Mutations in a nanobody designed against a Lachnospiraceae D-ribose pyranase

Target, D-ribose pyranase: MKKTGIIHGELAKQIAQIGHQDLFLVCNAGLAIPSTIPVIDLAITAGTPDVKTVLKAMLKEMVVEYYFIPEEFKEGNKDYYASIKALMPEAKEEVNPFIGFKSFTRNVKFAVRTGDMSPYANYILRAGNIL

Starting nanobody (VHH), numbered sequentially along the chain: QVQLVESGGGLVQAGGSLRLSCAASRRTGAIFHMAWFRQAPGKEREFVAKIREISFKITYGDSVKGRFTISRDNAEYLVYLQMDSLKPEDTAVYYCAASTYVEVPVSDLEDYYWGQGTQVTVSS

The two are predicted to dock like this:
Amino acid sequence: MKKTGIIHGELAKQIAQIGHQDLFLVCNAGLAIPSTIPVIDLAITAGTPDVKTVLKAMLKEMVVEYYFIPEEFKEGNKDYYASIKALMPEAKEEVNPFIGFKSFTRNVKFAVRTGDMSPYANYILRAGNIL
Amino acid sequence: QVQLVESGGGLVQAGGSLRLSCAASRRTGAIFHMAWFRQAPGKEREFVAKIREISFKITYGDSVKGRFTISRDNAEYLVYLQMDSLKPEDTAVYYCAASTYVEVPVSDLEDYYWGQGTQVTVSS
């Protein structure tokens, strides 16, 4: 049994296997994910776990160099957005209309489904280099 | 790696219309940009149109604004170039291009993957 960090087996595997510049998705409970994308469904109940909780745990074990979010999230939930941004202050941010964001999710290597009920609380993230 | 296949080129009279298609395929990574360039004999490759795949932001070259339209198929990596009000000076080989960089200037030709090109000839 792992002492610390991500103990979910498949999530730990995906974190270990992701390469520099690969994309992954951490999304709210409702986002439709393309059927070709492997999904790690962590949703237990409404609100649990939320996107921030999942990202905080993942960021202890990996570097994110760039992330993409729907403009609707940044504009519609400023306090929650700011609290997540504080987890990755050095990562570059791009804000896009949701329609393009949703279409682009087909490019991620894996997706993490959360129980987060916040509209548009969806993050496409690019793995960074620790070297 | 990105593979690009163009189609739809041909001969058309001035004032006419033509539609080019490009299919892109990938093994890993993401295509952030799809673009069209053209090259007339003896000239440098010229930017025509670009679409950013995550935002759907479109940029046109000055010489084609208002006459050409880039669009995409929502279900696939397909982009189109609708060319209306064609002029003899639009005669060129048209290249589909793609970039996996998040940001890429249209002047940095080495940062694009290229198709084989399709000939468009506009007769007077």
């Amino acid at each position: 049994m792992k002492k610390t960090g991500i103990i979910h087996g498949e999530l730990a595997k995906q974190i270990a296997q992701i390469g520099h510049q690969d994309l992954f998705l951490v999304c709210n409970a409702g986002l439709a994910i393309p059927s070709t994308i492997p999904v790690i469904d962590l949703a237990i109940t409404a609100g649990t776990p939320d996107v921030k909780t999942v990202l905080k745990a993942m960021l202890k074990e990996m570097v994110v160099e760039y992330y993409f979010i729907p403009e609707e999230f940044k504009e519609g939930n400023k306090d929650y957005y700011a609290s997540i941004k504080a987890l990755m202050p050095e990562a570059k941010e791009e804000v896009n209309p949701f329609i393009g964001f949703k279409s682009f999710t087909r490019n991620v290597k894996f997706a993490v489904r959360t129980g987060d009920m916040s509209p548009y609380a969806n993050y496409i993230l690019r793995a960074g280099n620790i070297l | 790696q990105v593979q690009l296949v163009e189609s739809g080129g041909g001969l058309v009279q001035a004032g006419g219309s033509l539609r080019l298609s490009c299919a892109a395929s990938r093994r890993t990574g993401a295509i952030f940009h799809m673009a069209w360039f053209r090259q007339a004999p003896g000239k440098e490759r010229e930017f025509v149109a670009k679409i950013r795949e995550i935002s759907f932001k479109i940029t046109y070259g000055d010489s084609v604004k208002g006459r050409f339209t880039i669009s995409r198929d929502n279900a696939e990596y397909l982009v189109y170039l609708q060319m209306d009000s064609l002029k003899p000076e639009d005669t060129a080989v048209y290249y589909c291009a793609a970039s996996t960089y998040v940001e890429v200037p249209v002047s940095d030709l080495e940062d694009y993957y290229w198709g084989q090109g399709t000939q468009v000839t506009v007769s007077s």

All structures and changes in binding described here were predicted by computation, not measured.

1. The first design combined I54F and F56L in the nanobody's CDR2. Ile54 had packed against target Phe68, Asn96 and Phe104 and shared a backbone hydrogen bond with Phe101, while Phe56 had rested on the target helix at Ile99, Gly100 and Ser103. The design scored far below the starting nanobody, which remained the running best. No reliable pose emerged; an aromatic ring may have been too bulky for the site of Ile54.

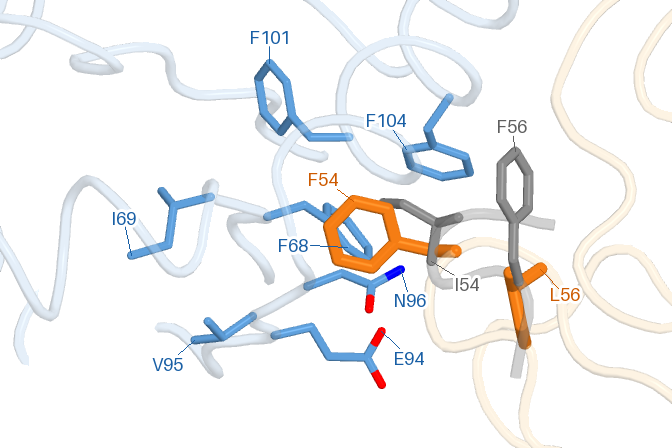
I54F and F56L near target Phe68, Asn96, Phe101 and Phe104, with old side chains in gray, new ones in orange and target residues in blue. In every panel, a dashed line is a polar contact in that particular model; only those that persist from model to model count as bonds in the text.

2. R52A and F56R altered CDR2, where Arg52 had formed a salt bridge with target Glu94 and Phe56 had covered Ile99, Gly100 and Ser103. This pair scored far below the running best and could not be placed with confidence. Alanine cannot pair with a carboxylate, and arginine brought charge to a largely nonpolar patch, so either could have been responsible.

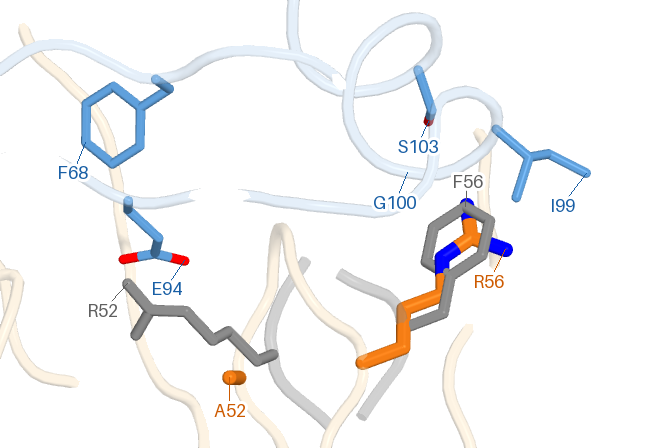
R52A and F56R with target Glu94, Ile99, Gly100 and Ser103.

3. A30Y replaced a CDR1 alanine lying against target Phe104 and Asn107, and R52Y replaced the salt-bridge partner of Glu94. The result scored far below the running best. Its binding mode was uncertain, possibly through crowding at the helix, loss of the charge pair, or both.

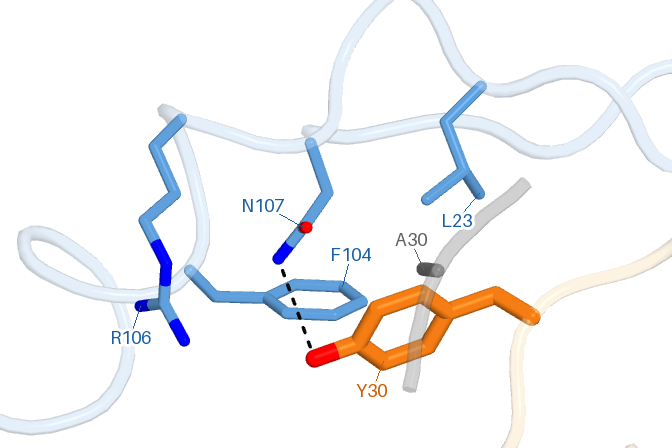
A30Y beside target Leu23, Phe104, Arg106 and Asn107.

4. I54R was paired with E103R in CDR3. Ile54 had sat among target Phe68, Asn96 and Phe104, whereas Glu103 had only grazed Tyr66. Scoring far below the running best, the design yielded no dependable complex. Burying a charge beside two phenylalanines was a plausible cause.

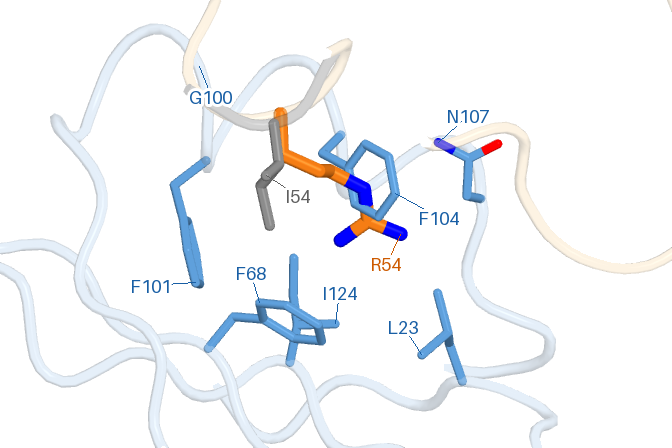
I54R, laid onto the earlier design's pose, among target Phe68, Phe101 and Phe104.

5. G29T changed a CDR1 glycine in marginal contact with target Asn107, and R52P changed the arginine paired with Glu94. Together they scored far below the running best, leaving the pose unresolved. Proline removed the positive charge and may also have distorted the CDR2 backbone.

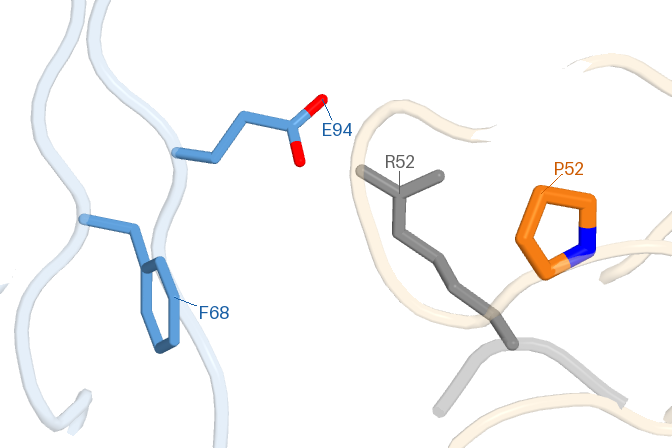
R52P with target Phe68 and Glu94.

6. R52Y returned alongside V102M. Arg52 had engaged target Glu94, and Val102 in CDR3 had packed on the strand residues Tyr66, Phe68 and Arg126. The design scored far below the running best, without a credible pose. Every design lacking Arg52 had so far fared alike, which pointed to the salt bridge and left the effect of methionine unknown.

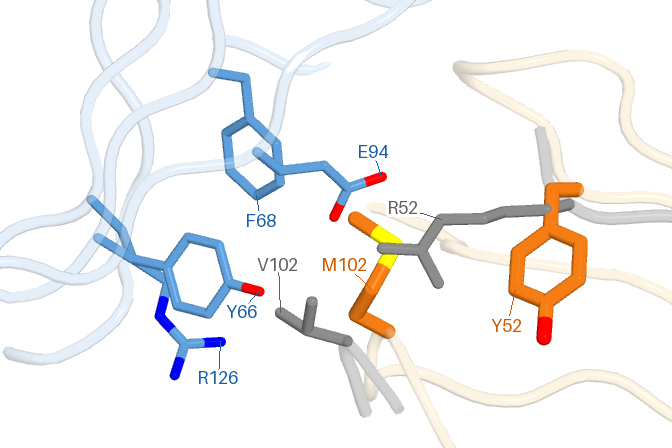
V102M and R52Y, laid onto the earlier design's pose, with target Tyr66, Phe68, Glu94 and Arg126.

7. S55R and F56Y changed adjacent CDR2 residues: Ser55 had brushed target Asn96, and Phe56 had lain on Ile99, Gly100 and Ser103. These mutations scored far below the running best. With no trustworthy structure, the cost of a long, charged side chain could not be separated from that of an added hydroxyl.

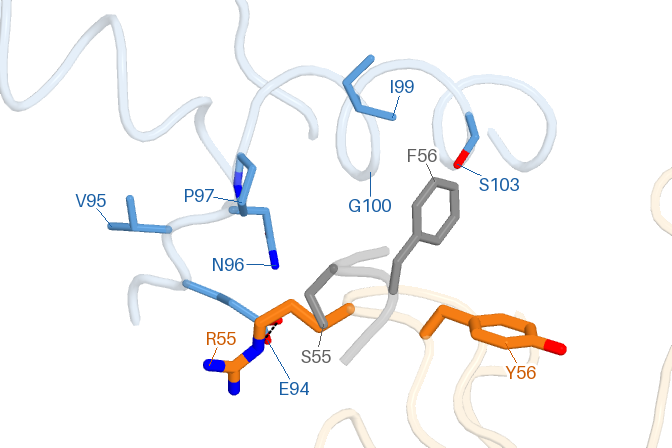
S55R and F56Y near target Asn96, Ile99, Gly100 and Ser103.

8. A30L was combined with F56R. Both original residues had touched the target helix, Ala30 at Phe104 and Asn107, and Phe56 at Ile99, Gly100 and Ser103. The combination scored far below the running best and found no convincing placement. Leucine may have overfilled a space suited to a methyl group, although Arg56 had also appeared in design 2.

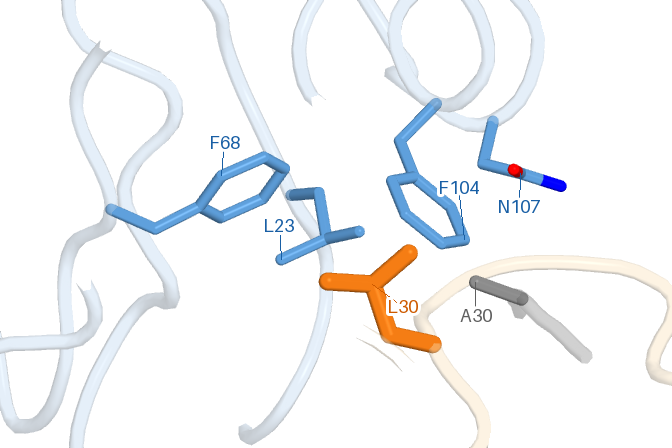
A30L with target Leu23, Phe68, Phe104 and Asn107.

9. R26L replaced a CDR1 arginine at the fringe of target Arg106 and Asn107, while I54H replaced the isoleucine against Phe68, Asn96 and Phe104. This design scored far below the running best, and its orientation remained in doubt. As with phenylalanine and arginine, histidine probably fitted the site less well than a branched aliphatic side chain.

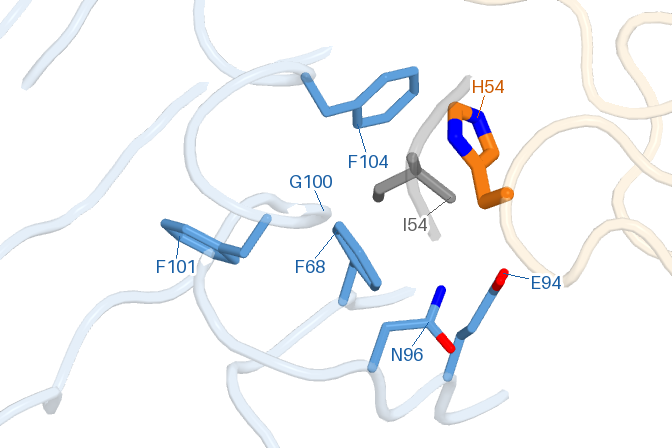
I54H among target Phe68, Asn96, Phe101 and Phe104.

10. R26W and V102Y introduced aromatic rings into CDR1 and CDR3. Arg26 had lightly touched target Arg106 and Asn107; Val102 had packed on Tyr66, Phe68 and Arg126. The pair scored far below the running best, with no well-defined complex. Position 102 may have lacked room for anything much larger than valine, although neither mutation was tested alone.

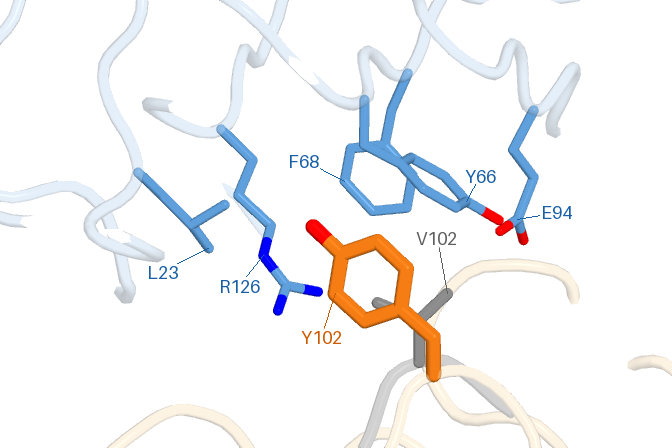
V102Y with target Tyr66, Phe68, Glu94 and Arg126.

11. F56G removed the ring resting on target Ile99, Gly100 and Ser103, and E103R reversed the charge of a residue skimming Tyr66. The design scored below the running best. Gly56 made no lasting contact, Arg103 still only skimmed Tyr66, and Ile54 lost its backbone hydrogen bond to target Phe101. Nanobody Arg26 gained packing and a hydrogen bond at target Asn107, apparently too little to offset the bare patch of helix.

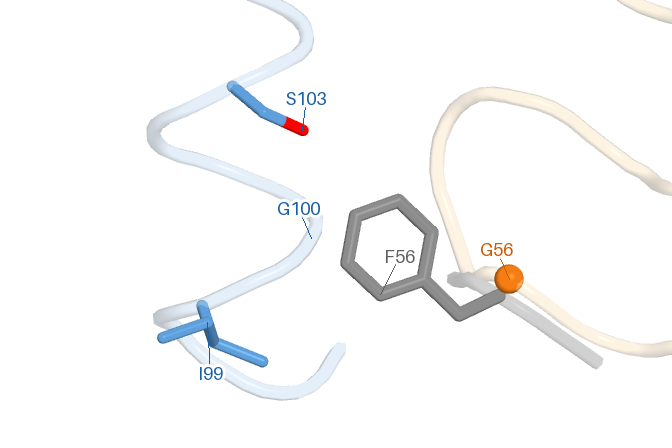
F56G with target Ile99, Gly100 and Ser103.

12. G29K in CDR1 accompanied Y101G in CDR3. Gly29 had grazed target Asn107, and Tyr101 had made no persistent contact. This design scored above the starting nanobody and became the running best, carrying both mutations forward. Lys29 just reached target Gln21, and Gly101 stayed clear of the target. Nanobody Glu103 gained a hydrogen bond to target Tyr66, while Ala30 lost its packing on Phe104. Glycine may have let CDR3 settle differently, but the contacts did not clearly explain the gain.

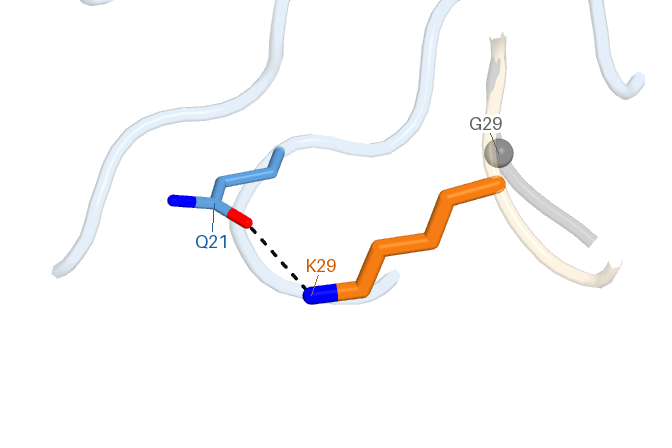
G29K beside target Gln21.

13. T28S shortened a CDR1 residue at the edge of target Lys109, and E103K replaced the glutamate now hydrogen-bonded to Tyr66. The pair scored above the running best, and both were retained. Ser28 lightly touched target Asp22, Lys103 brushed Tyr66 and Glu94, and Ala30 regained Phe104. Removing a negative charge near Glu94 may have helped, although arginine at this position had not rescued designs 4 or 11.

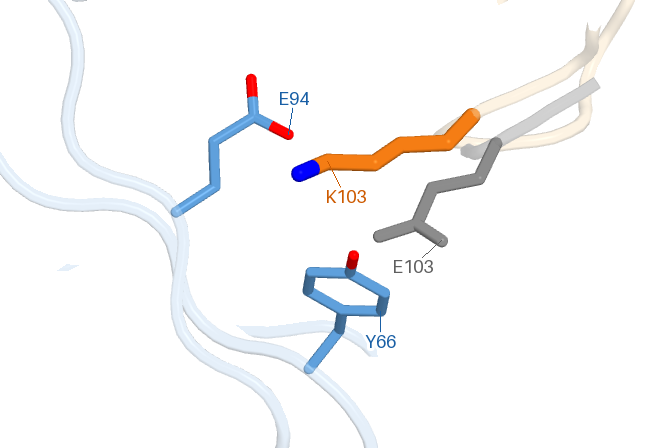
E103K with target Tyr66 and Glu94.

14. E53L and F56L placed two leucines in CDR2. In the running best, Glu53 had packed on target Phe104, and Phe56 on Ile99, Gly100 and Ser103. The design scored about level with the running best and was not adopted. Leu53 kept Phe104, whereas Leu56 retained only Gly100. Nanobody Ala30 shifted from Phe104 to Leu23, framework Arg72 gained a hydrogen bond to target Ser103, and Lys29 lost one to Gln21. These changes seemingly balanced, and the tolerance of Leu56 implicated I54F in design 1.

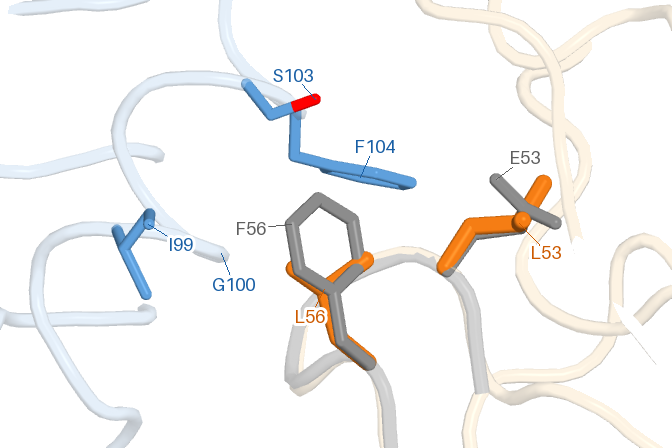
E53L and F56L with target Ile99, Gly100, Ser103 and Phe104.

15. F56V was paired with Y112F in CDR3. Phe56 had covered target Ile99, Gly100 and Ser103, while Tyr112 had no stable contact. The design scored above the running best and replaced it. Val56 only grazed target Pro97, Ile99 and Gly100, and Phe112 made no steady contact. Nanobody Glu53 now packed on and hydrogen-bonded to target Ser103, and Ala30 moved from Phe104 to Leu23. Ile54 lost its backbone bond to Phe101, and framework Glu76 its packing on Arg106. Valine may have opened Ser103 to Glu53 while preserving some cover that glycine could not, though Y112F may also have contributed.

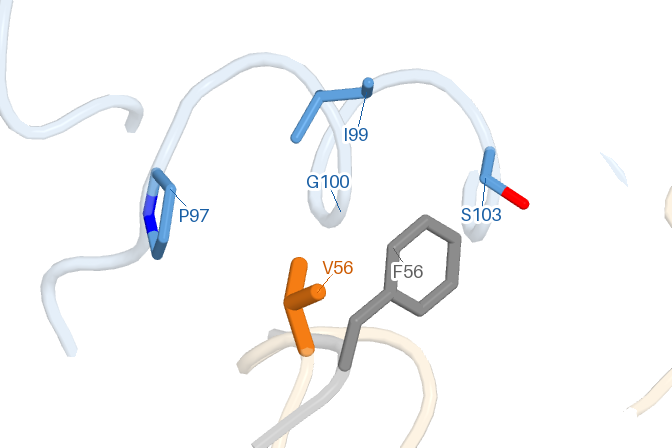
F56V with target Pro97, Ile99, Gly100 and Ser103.

16. K29G and R52D replaced two basic residues: Lys29, by now hydrogen-bonded to the backbone of target His20, and Arg52, paired with Glu94. The design scored below the running best. Gly29 merely brushed target Gln21 and Asp22, Asp52 held no contact, and Glu53 lost Ser103. New packing of Ala30 on target Phe104 and Val102 on Glu94 did not compensate. The lost polar contacts were the likely cause, perhaps with repulsion between Asp52 and Glu94.

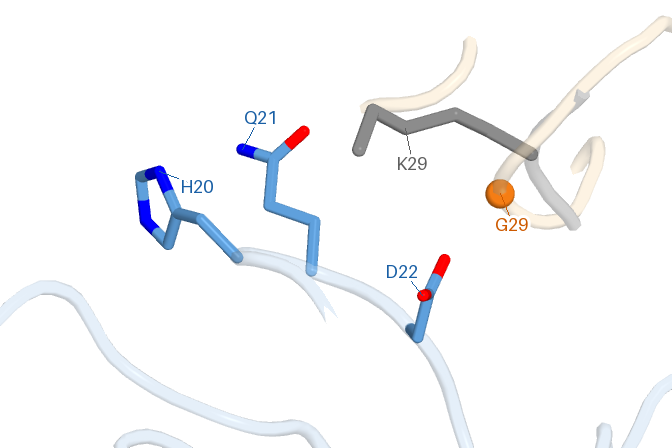
K29G near target His20, Gln21 and Asp22.

17. K29G was next combined with E53I. Lys29 had bonded to the target His20 backbone; Glu53 had packed on Ser103 and Phe104, hydrogen-bonded to Ser103 and formed a salt bridge with Arg106. This pair scored far below the running best. Gly29 had no steady partner and Ile53 kept only Phe104. Ala30 regained Phe104, and nanobody Arg72 no longer lay near the like-charged target Arg106, but the missing polar bonds probably mattered more. Leucine may have been tolerated in design 14 because Glu53 lacked those bonds in that background.

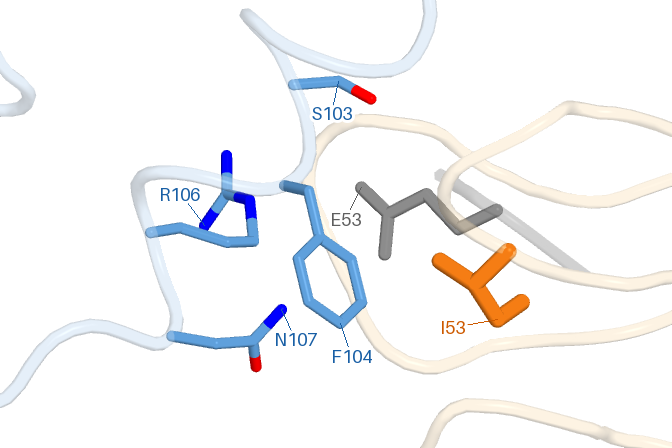
E53I with target Ser103, Phe104, Arg106 and Asn107.

18. A30W enlarged the alanine packed on target Leu23 and Asn107, and E53L replaced the glutamate engaging Ser103, Phe104 and Arg106. The design scored far below the running best, and no reliable pose was obtained. Tryptophan probably crowded position 30, as tyrosine and leucine may have done, while Leu53 could form neither polar bond.

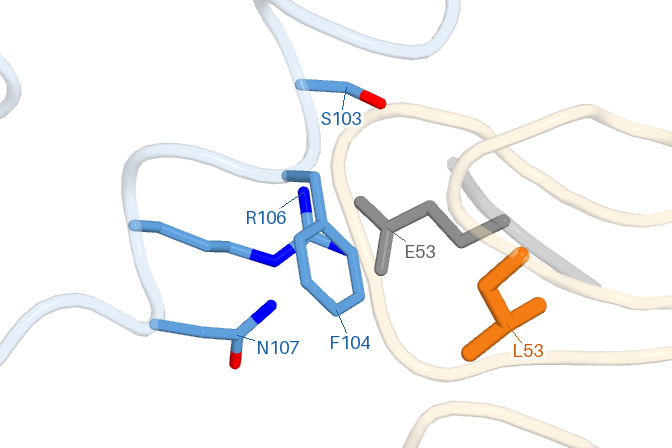
E53L with target Ser103, Phe104, Arg106 and Asn107.

Design 15 was the best overall. It carried T28S, G29K, F56V, Y101G, E103K and Y112F, scored far above the starting nanobody and had a confidently predicted interface.

Final sequence: QVQLVESGGGLVQAGGSLRLSCAASRRSKAIFHMAWFRQAPGKEREFVAKIREISVKITYGDSVKGRFTISRDNAEYLVYLQMDSLKPEDTAVYYCAASTGVKVPVSDLEDFYWGQGTQVTVSS

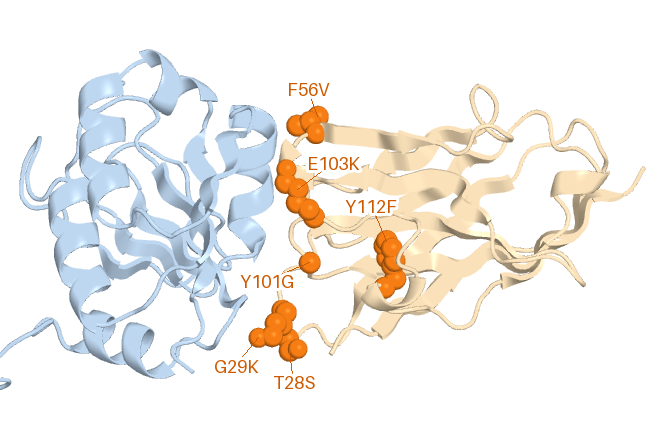
The final complex, with the target in pale blue, the nanobody in pale orange and side chains differing from the start as orange spheres.

The predictions favored compact nonpolar residues on the target's aromatic patch. Nanobody Ile54 packed on target Phe68, Asn96 and Phe104, Val102 on Tyr66, Phe68 and Arg126, and Ala30 on Leu23 and Asn107. Phe32, which was never varied, covered Leu23, Phe68 and Phe104.

Around this patch they favored complementary polar groups: nanobody Arg52 for target Glu94, Glu53 for Ser103 and Arg106, and Lys29 for the His20 backbone. Unmutated framework residues Asn74, Glu76 and Tyr77 added hydrogen bonds to target Arg106 or Asn107, and Thr100 in CDR3 added one to Arg126. At the margins, valine at nanobody position 56 and lysine at 103 accompanied better predicted binding.

The predictions disfavored larger side chains at nanobody positions 30 and 102, every tested replacement of Arg52 or Ile54, and arginine, tyrosine or glycine at 56. They also disfavored removing Lys29 or Glu53 once their polar contacts had formed. Because mutations were always made in pairs, these preferences for individual positions remained inferences.